# Design review: a nanobody against Devosia NrdH-redoxin

Target, NrdH-redoxin from Devosia: MQTSSSTTIEIYTTPTCPDCRQLKAWFDQLGIPFEEHDLARPGVAEQAKARTGVRVAPITVVGTKVYYGTHDTQRARLRQDWPGLFGSGR

Starting nanobody (VHH): QVQLAESGGGLVQPGGSLRLSCSASGGNFDYYAMGWYRQAPGKQRELVASIGTKKYGLTNYADSVKGRFTISRDNVEKRVYLEMNNLKPEDTAVYYCNARFLGVDYWGQGTQVTVSS

Structure prediction before any mutation:
């Protein structure tokens, strides 16, 4: 839904992706809303490749930035780039 | 903004059970990730269990409580629960309700749980 930056956080996933499950759990644990796109649906993998240059889940998009690779790699990059949302709290 | 109030703490014998309740008011409960943390004297506050937002509701547990504790949320009554079974003396602590939205934490005042014979 609406965020302070009006930027939507999106993730491209597949149903059997362990790294996708880890990332979604992490976003959910932080109270961060996200939109999910299922790469197994017709046309979605093509859309993901056209938009991001990759088609292998998980793919996270925050604003204009694209993150891919394992959940550990993406978490590290997301914390670095968006410390207010993904950094440790208090 | 959000206000959290815990209840259900008390004194219980080892092997016993307790159910903690946390009521949330203010803000939009559906969007909060909820959790229970605990702090024993002289120790740092630690996560016990968390449950994600209404939409996903994904749970996570500290290793020390897996299989014994269960977190749940009631989105109609805007409450979160921690069902604690097979309690041990090392579970003795003040238990705090937590709400998280967009990476920001909100805390209740805590409820004491004491496990002693």
């Amino acid at each position: 839904m609406q965020t302070s930056s009006s930027t939507t956080i999106e993730i491209y996933t597949t149903p059997t992706c362990p790294d996708c499950r880890q990332l979604k759990a992490w976003f959910d644990q932080l109270g961060i809303p996200f939109e999910e796109h299922d790469l197994a649906r017709p046309g979605v993998a093509e859309q993901a490749k056209a938009r991001t240059g990759v088609r292998v889940a998980p793919i996270t998009v925050v604003g204009t930035k694209v993150y891919y690779g394992t959940h550990d790699t993406q978490r590290a990059r997301l914390r670095q780039d968006w410390p207010g949302l993904f950094g440790s709290g208090r | 903004q959000v206000q959290l109030a815990e209840s259900g703490g008390g004194l219980v014998q080892p092997g016993g059970s307790l159910r903690l309740s946390c009521s949330a008011s203010g803000g939009n409960f559906d969007y909060y990730a909820m959790g229970w943390y605990r702090q024993a004297p002289g120790k740092q506050r630690e996560l016990v269990a968390s449950i994600g937002t209404k939409k996903y509701g994904l749970t996570n547990y500290a290793d020390s409580v897996k299989g014994r504790f269960t977190i749940s949320r009631d989105n109609v009554e805007k409450r979160v629960y921690l069902e604690m079974n097979n309690l041990k003396p090392e579970d003795t602590a003040v238990y705090y309700c937590n709400a998280r939205f967009l990476g920001v934490d909100y805390w209740g005042q805590g409820t004491q749980v004491t496990v002693s014979s």

The site centres on the target helix carrying Lys24, Ala25, Asp28, Gln29 and Leu30, and on the following loop, Gly31 to Phe34. In the starting design, the binder's CDR2 gathers around target Asp28, CDR1 rests on Gln29, and CDR3 lies along Leu30 and Gly31, reaching Leu85.

All structures and outcomes here are computed predictions, and none has been measured. Numbering is sequential along each chain and follows no antibody scheme. Every substitution is in the binder, and each mutant is compared with the parent, the best design so far.

## CDR2 and CDR3 along the helix and loop

In G52R/Y56I, the glycine being replaced grazes target Asp28, while the tyrosine lies against Asp28 and Phe34 and hydrogen-bonds to the Phe34 backbone. The pair is predicted to impair binding. No reliable pose emerges, so the cause is uncertain: arginine may crowd the helix, or isoleucine may be a poor substitute for the ring.

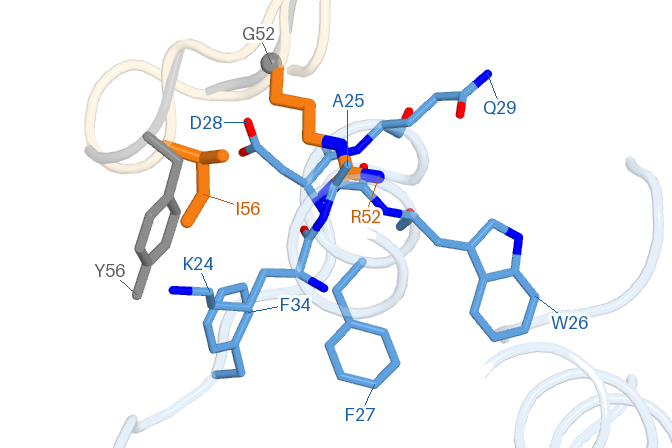
G52R/Y56I laid onto the parent's pose near target Asp28 and Phe34, with old side chains gray, new ones orange and target residues blue. Each close-up shows one of several predicted models, with close polar atoms joined by dashes; the text goes by what most predictions agree on, which may be fewer bonds.

F101Y/L102W alters CDR3, where Phe101 skims target Leu30 and Gly31, and Leu102 touches target Leu85 and pairs its backbone with Gly31. Predicted binding is stronger, and this mutant becomes the parent. Trp102 spreads over target Ser4, Thr7, Ile9, Ile32, Pro33 and Leu85, with backbone hydrogen bonds to Leu30 and Gly31. Tyr101 makes only glancing contact, and binder Tyr56 loses its hydrogen bond. The indole's coverage of a largely nonpolar patch is a plausible reason, although neither substitution is tested alone.

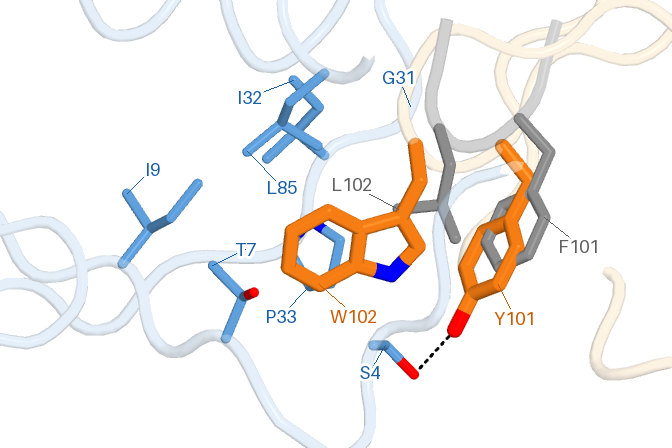
F101Y/L102W beside target Ile9, Ile32, Pro33 and Leu85.

T53P/G103S replaces a threonine that hydrogen-bonds to target Asp28 through side chain and backbone, and a glycine whose backbone pairs with target Leu30. Predicted binding is weaker. Ser103 keeps that pairing and adds a bond to the target Leu85 backbone, but Pro53 merely rests against Asp28. Proline has neither a hydroxyl nor a backbone NH to offer the carboxylate, which may outweigh the added bond.

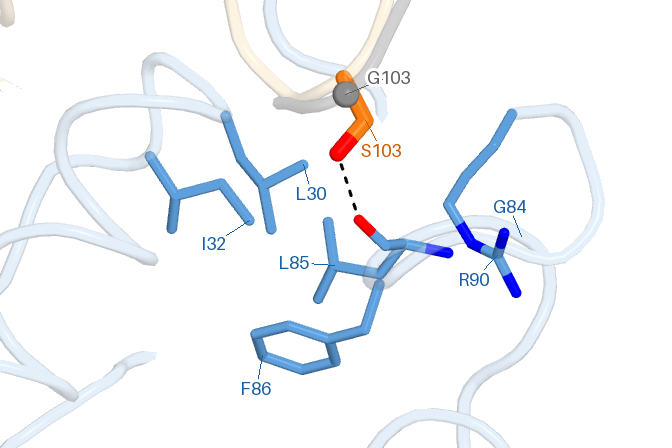
G103S near target Leu30, Gly84 and Leu85.

R100Y/V104N changes Arg100, which leans on target Leu30 near the like-charged Arg90, and Val104, which touches target Met1. This mutant is predicted to impair binding severely. It cannot be placed with confidence, leaving no contacts to explain the loss.

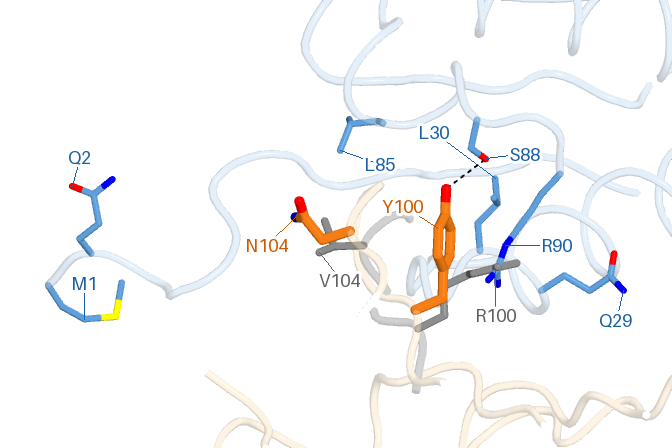
R100Y/V104N with target Met1, Leu30 and Arg90.

G52S/K55R involves lightly engaged residues: Gly52 brushes target Asp28, and Lys55 brushes target Phe34. The substitutions are predicted to improve binding greatly, and both pass into the parent. Ser52 hydrogen-bonds to target Asp28 and fits against it and Gln29, while Arg55 lies on target Phe34 and bonds to its backbone. Binder Tyr56 gains a backbone bond to Asp28, as binder Leu58 and Gly103 lose their backbone bonds. A small hydroxyl donor and a long guanidinium donor probably suit the distances here, though their shares cannot be separated.

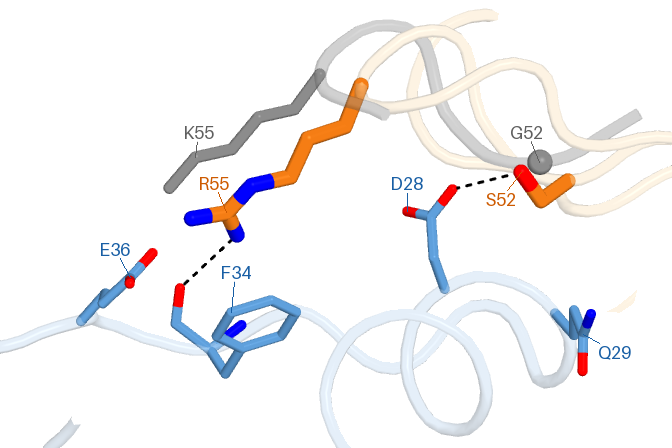
G52S/K55R with target Asp28, Gln29, Phe34 and Glu36.

R55K/W102L restores starting residues where Arg55 holds target Phe34 and Trp102 covers target Ile9, Pro33 and Leu85. Predicted binding is much weaker, with no dependable pose. Binder Ser52 and Tyr101 are still present, which suggests they cannot sustain the earlier gains by themselves.

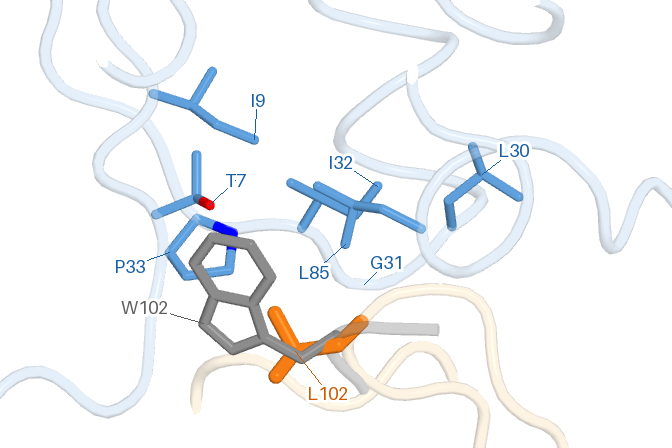
W102L among target Ile9, Ile32, Pro33 and Leu85.

R100K/Y101H exchanges an arginine lying against target Leu30 and Arg90, and a tyrosine now resting on target Pro33. The result is weaker predicted binding. Lys100 retains only Leu30, and His101 just skims target Leu30 and Gly31. The smaller side chains may cover too little of this surface.

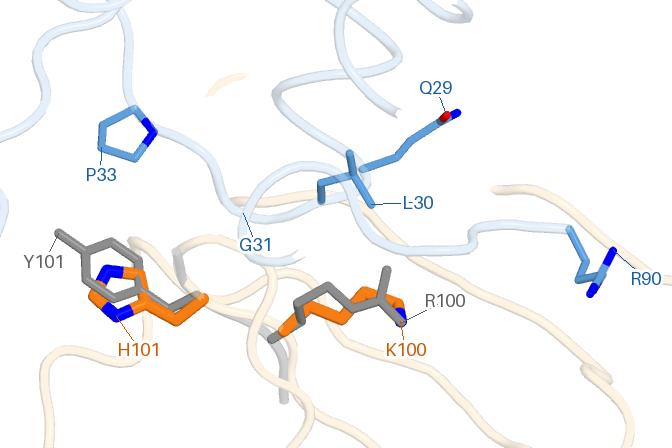
R100K/Y101H near target Leu30, Pro33 and Arg90.

## Around target Asp28 and Gly31

In T53H/Y56H, both original residues hydrogen-bond to target Asp28, and Tyr56 also contacts target Lys24 and Phe34. Predicted binding falls sharply, and the nanobody finds no clear placement. An imidazole may be too bulky to reproduce threonine's close approach to the carboxylate, but position 56 could also contribute.

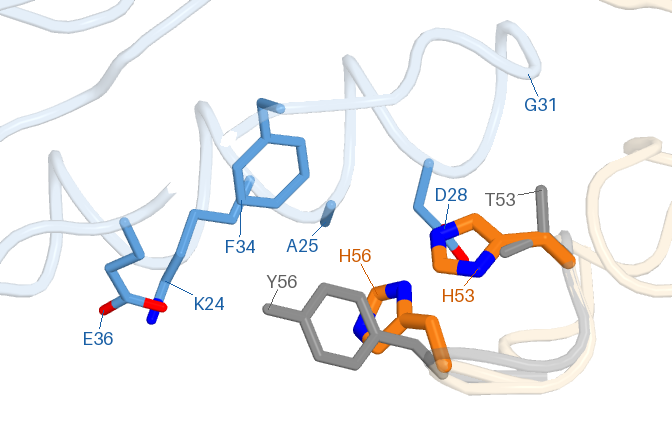
T53H/Y56H superimposed on the parent's pose by target Lys24, Asp28 and Phe34.

L58D/G103N replaces a leucine sitting on target Ala25 and a glycine at the fringe of target Gly84 and Leu85. It is predicted to impair binding greatly. The pose shifts: Asn103 gains contacts with target Leu30 and Leu85, but Asp58 lies near the like-charged target Asp28. Binder Ser52 loses its packing, and Arg55 trades its hydrogen bond for a salt bridge with target Glu36. Repulsion between the carboxylates may be what unsettles CDR2.

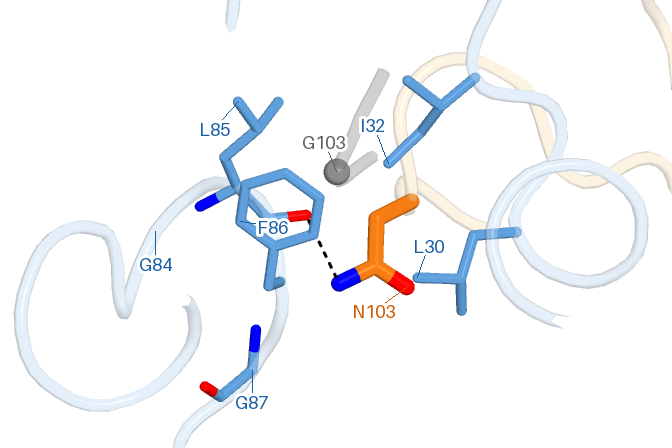
G103N beside target Leu30, Gly84 and Leu85.

A33Y/D105E changes Ala33, in faint contact with target Asp28 through Gly31, and Asp105, which forms a salt bridge with target Arg90. Predicted binding is far weaker. Tyr33 presses on target Asp28 and Gln29, binder Ser52 loses its hold on both, and Glu105 finds no stable partner. The ring probably displaces the serine, and retaining the negative charge does not preserve the bridge in this mutant.

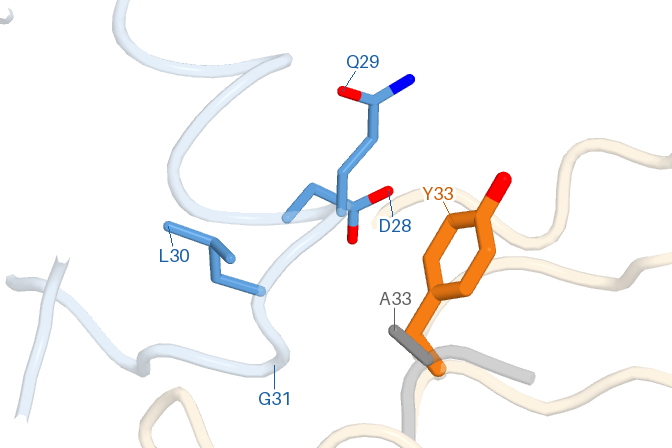
A33Y next to target Asp28 and Gln29.

Y31R/Y101R puts arginines in place of Tyr31, which grazes target Gly31, and Tyr101, which rests on target Pro33. A large drop in predicted binding follows. Neither arginine makes more than passing contact, while binder Arg55 releases target Phe34 and Tyr56 loses its backbone bond to target Asp28. The damage may therefore be indirect, through the seating of CDR2.

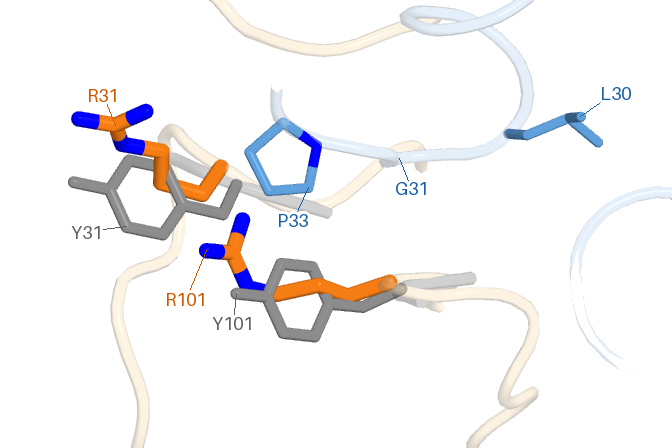
Y31R/Y101R with target Leu30, Gly31 and Pro33.

S52E/W102P substitutes the serine bonded to target Asp28 and the tryptophan that covers the nonpolar patch and pairs with target Gly31. Binding is predicted to be much weaker, and no trustworthy pose results. Glutamate could repel Asp28, while proline lacks both the indole surface and a backbone NH; either might suffice.

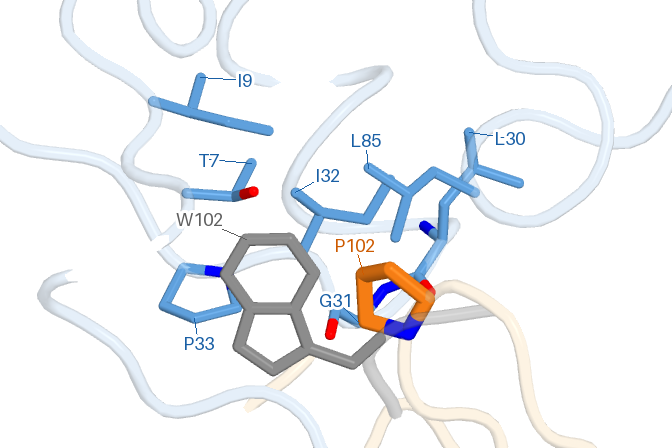
W102P laid onto the parent's pose near target Ile9, Gly31, Pro33 and Leu85.

## The flanks at target Arg90 and Phe34

In G57R/R100M, the glycine lies at the edge of target Asp28 and the original arginine contacts target Leu30 and Arg90. The pair is predicted to impair binding substantially. Met100 keeps that packing without the like charge, but Arg57 hardly engages, and binder Arg55 and Tyr56 lose their hydrogen bonds. Glycine may permit a CDR2 conformation that arginine disfavors.

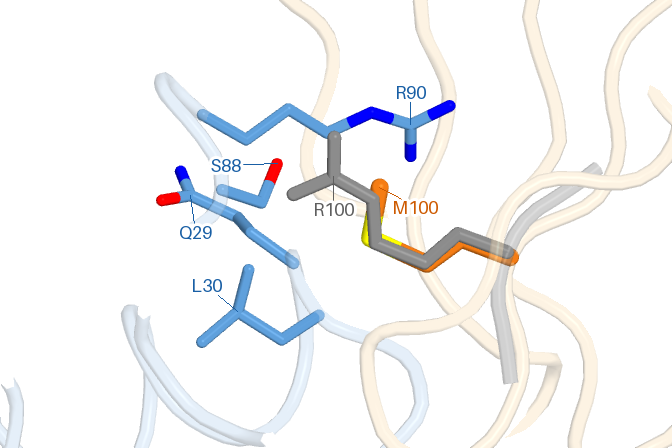
R100M beside target Leu30 and Arg90.

R100Q/G103K changes the same arginine on target Leu30 and Arg90, along with the glycine bordering target Gly84 and Leu85. Predicted binding is far weaker. Without a credible pose the reason is speculative, but lysine adds bulk and positive charge on the flank that carries Arg90.

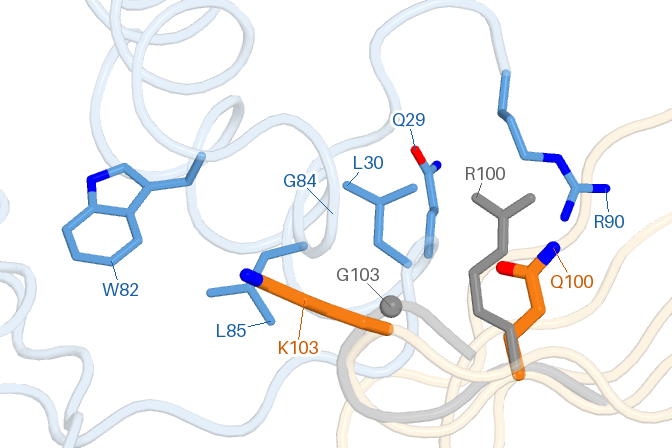
R100Q/G103K overlaid on the parent's pose near target Leu30, Leu85 and Arg90.

R55G/Y56W/G103F alters Arg55 on target Phe34, Tyr56 on target Lys24, Asp28 and Phe34, and Gly103 beside target Leu85. Together they are predicted to impair binding severely, and the pose is unresolved. Losing the arginine's hydrogen bond or accommodating larger rings could each be responsible.

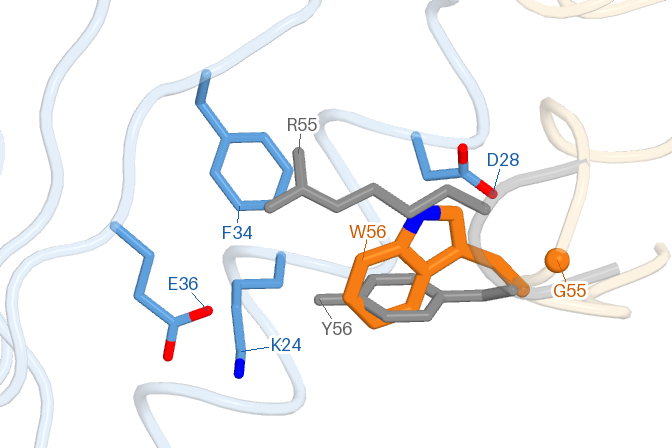
R55G/Y56W with target Lys24, Asp28, Phe34 and Glu36.

Y56M/Y101F replaces the tyrosine spanning target Lys24, Asp28 and Phe34, and the one on target Pro33. Predicted binding weakens greatly. Met56 lies along target Lys24, Ala25 and Asp28 and keeps the backbone bond, while Phe101 only brushes the target. Binder Arg100 loses its packing with target Arg90, although Arg55 gains a salt bridge to target Glu36. These mixed changes do not readily explain so large a loss.

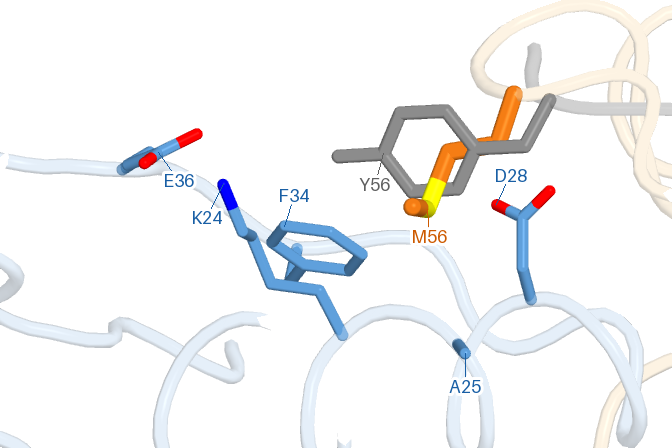
Y56M near target Lys24, Ala25, Asp28 and Phe34.

T53H/Y56N/Y101R changes the threonine and tyrosine bonded to target Asp28, plus the tyrosine on target Pro33. This mutant has much weaker predicted binding and no well-defined pose. His53 and Arg101 each appeared in earlier losses, and disrupted bonding around Asp28 is a reasonable guess.

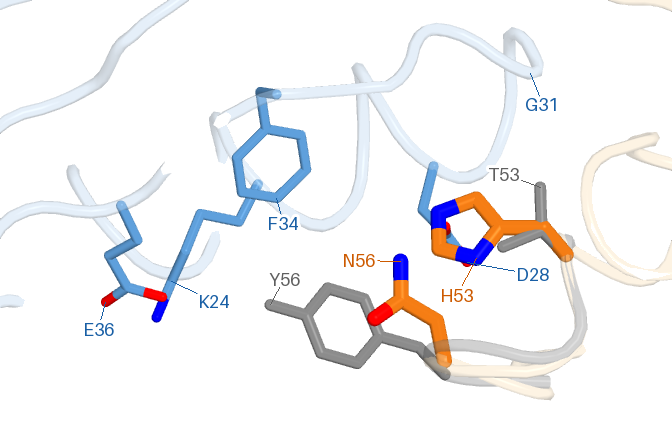
T53H/Y56N placed on the parent's pose by target Lys24, Asp28 and Phe34.

Y31N/Y56M/R100I replaces Tyr31, which skims target Gly31; Tyr56, on target Lys24, Asp28 and Phe34; and Arg100, against target Leu30 and Arg90. The combination is predicted to improve binding and becomes the parent. Asn31 remains peripheral, Met56 again follows the helix, and Ile100 contacts Leu30 and Arg90 without a like charge. Binder Gly103 regains its backbone bond to Leu30, while Tyr101 loses its packing with target Pro33. Relief of repulsion may help, but other neutral residues at 100 appeared in losing mutants, as did Met56, so the accompanying substitutions seem to matter.

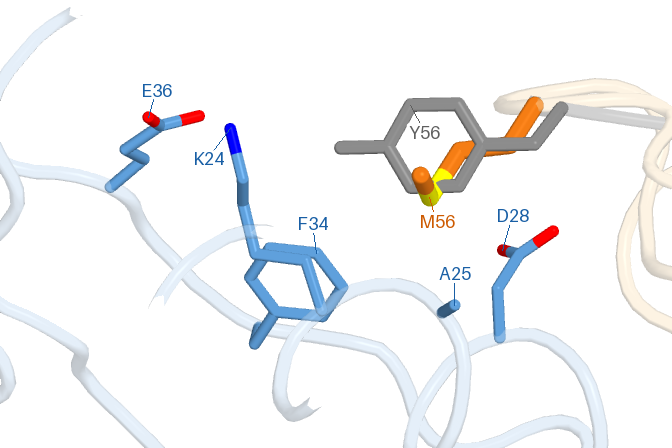
Y56M alongside target Lys24, Ala25, Asp28 and Phe34.

## The whole interface

The best design overall carries Y31N/G52S/K55R/Y56M/R100I/F101Y/L102W. Its predicted binding is far stronger than that of the start, and its interface is modelled with confidence.

Final sequence: QVQLAESGGGLVQPGGSLRLSCSASGGNFDNYAMGWYRQAPGKQRELVASISTKRMGLTNYADSVKGRFTISRDNVEKRVYLEMNNLKPEDTAVYYCNAIYWGVDYWGQGTQVTVSS

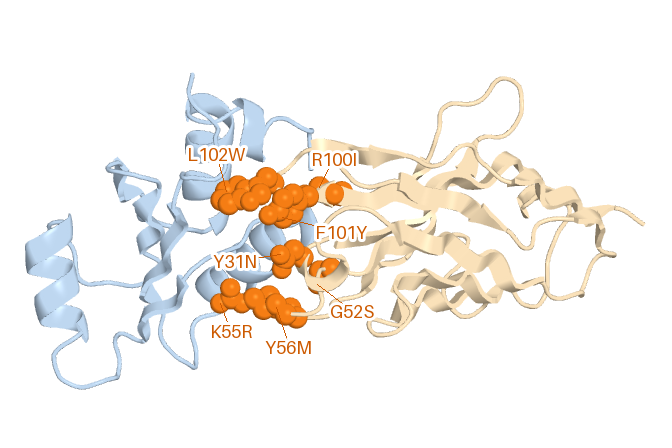
The final complex, with the target pale blue, the binder pale orange and side chains that differ from the start as orange spheres.

In CDR2, the predictions favor small, neutral hydrogen-bond donors around target Asp28: Ser52 and Thr53, supported by the backbone of residue 56. They also favor Arg55 reaching the target Phe34 backbone and a nonpolar Leu58 on target Ala25. Tyrosine or methionine at 56 can lie against the helix, with no isolated comparison between them.

In CDR3, they favor a large aromatic, Trp102, over target Ile32, Pro33 and Leu85, with the backbone at 102 and 103 pairing with target Leu30 and Gly31. Nonpolar Ile100 suits target Leu30, while binder Asp105 and framework Tyr37 meet target Arg90 with a salt bridge and a hydrogen bond. Tyr101 is worth keeping, since every mutant replacing it loses ground, although its sparse contacts do not show why.

The predictions argue against acidic residues near target Asp28, proline at binder positions 53 and 102, and larger side chains at binder Ala33, Ser52, Gly57 and Gly103. Each caution rests on combined substitutions, so none is established alone. Across them, the favored designs keep CDR2 seated on target Asp28 and Phe34, and new contacts elsewhere do not appear to compensate for disturbing it.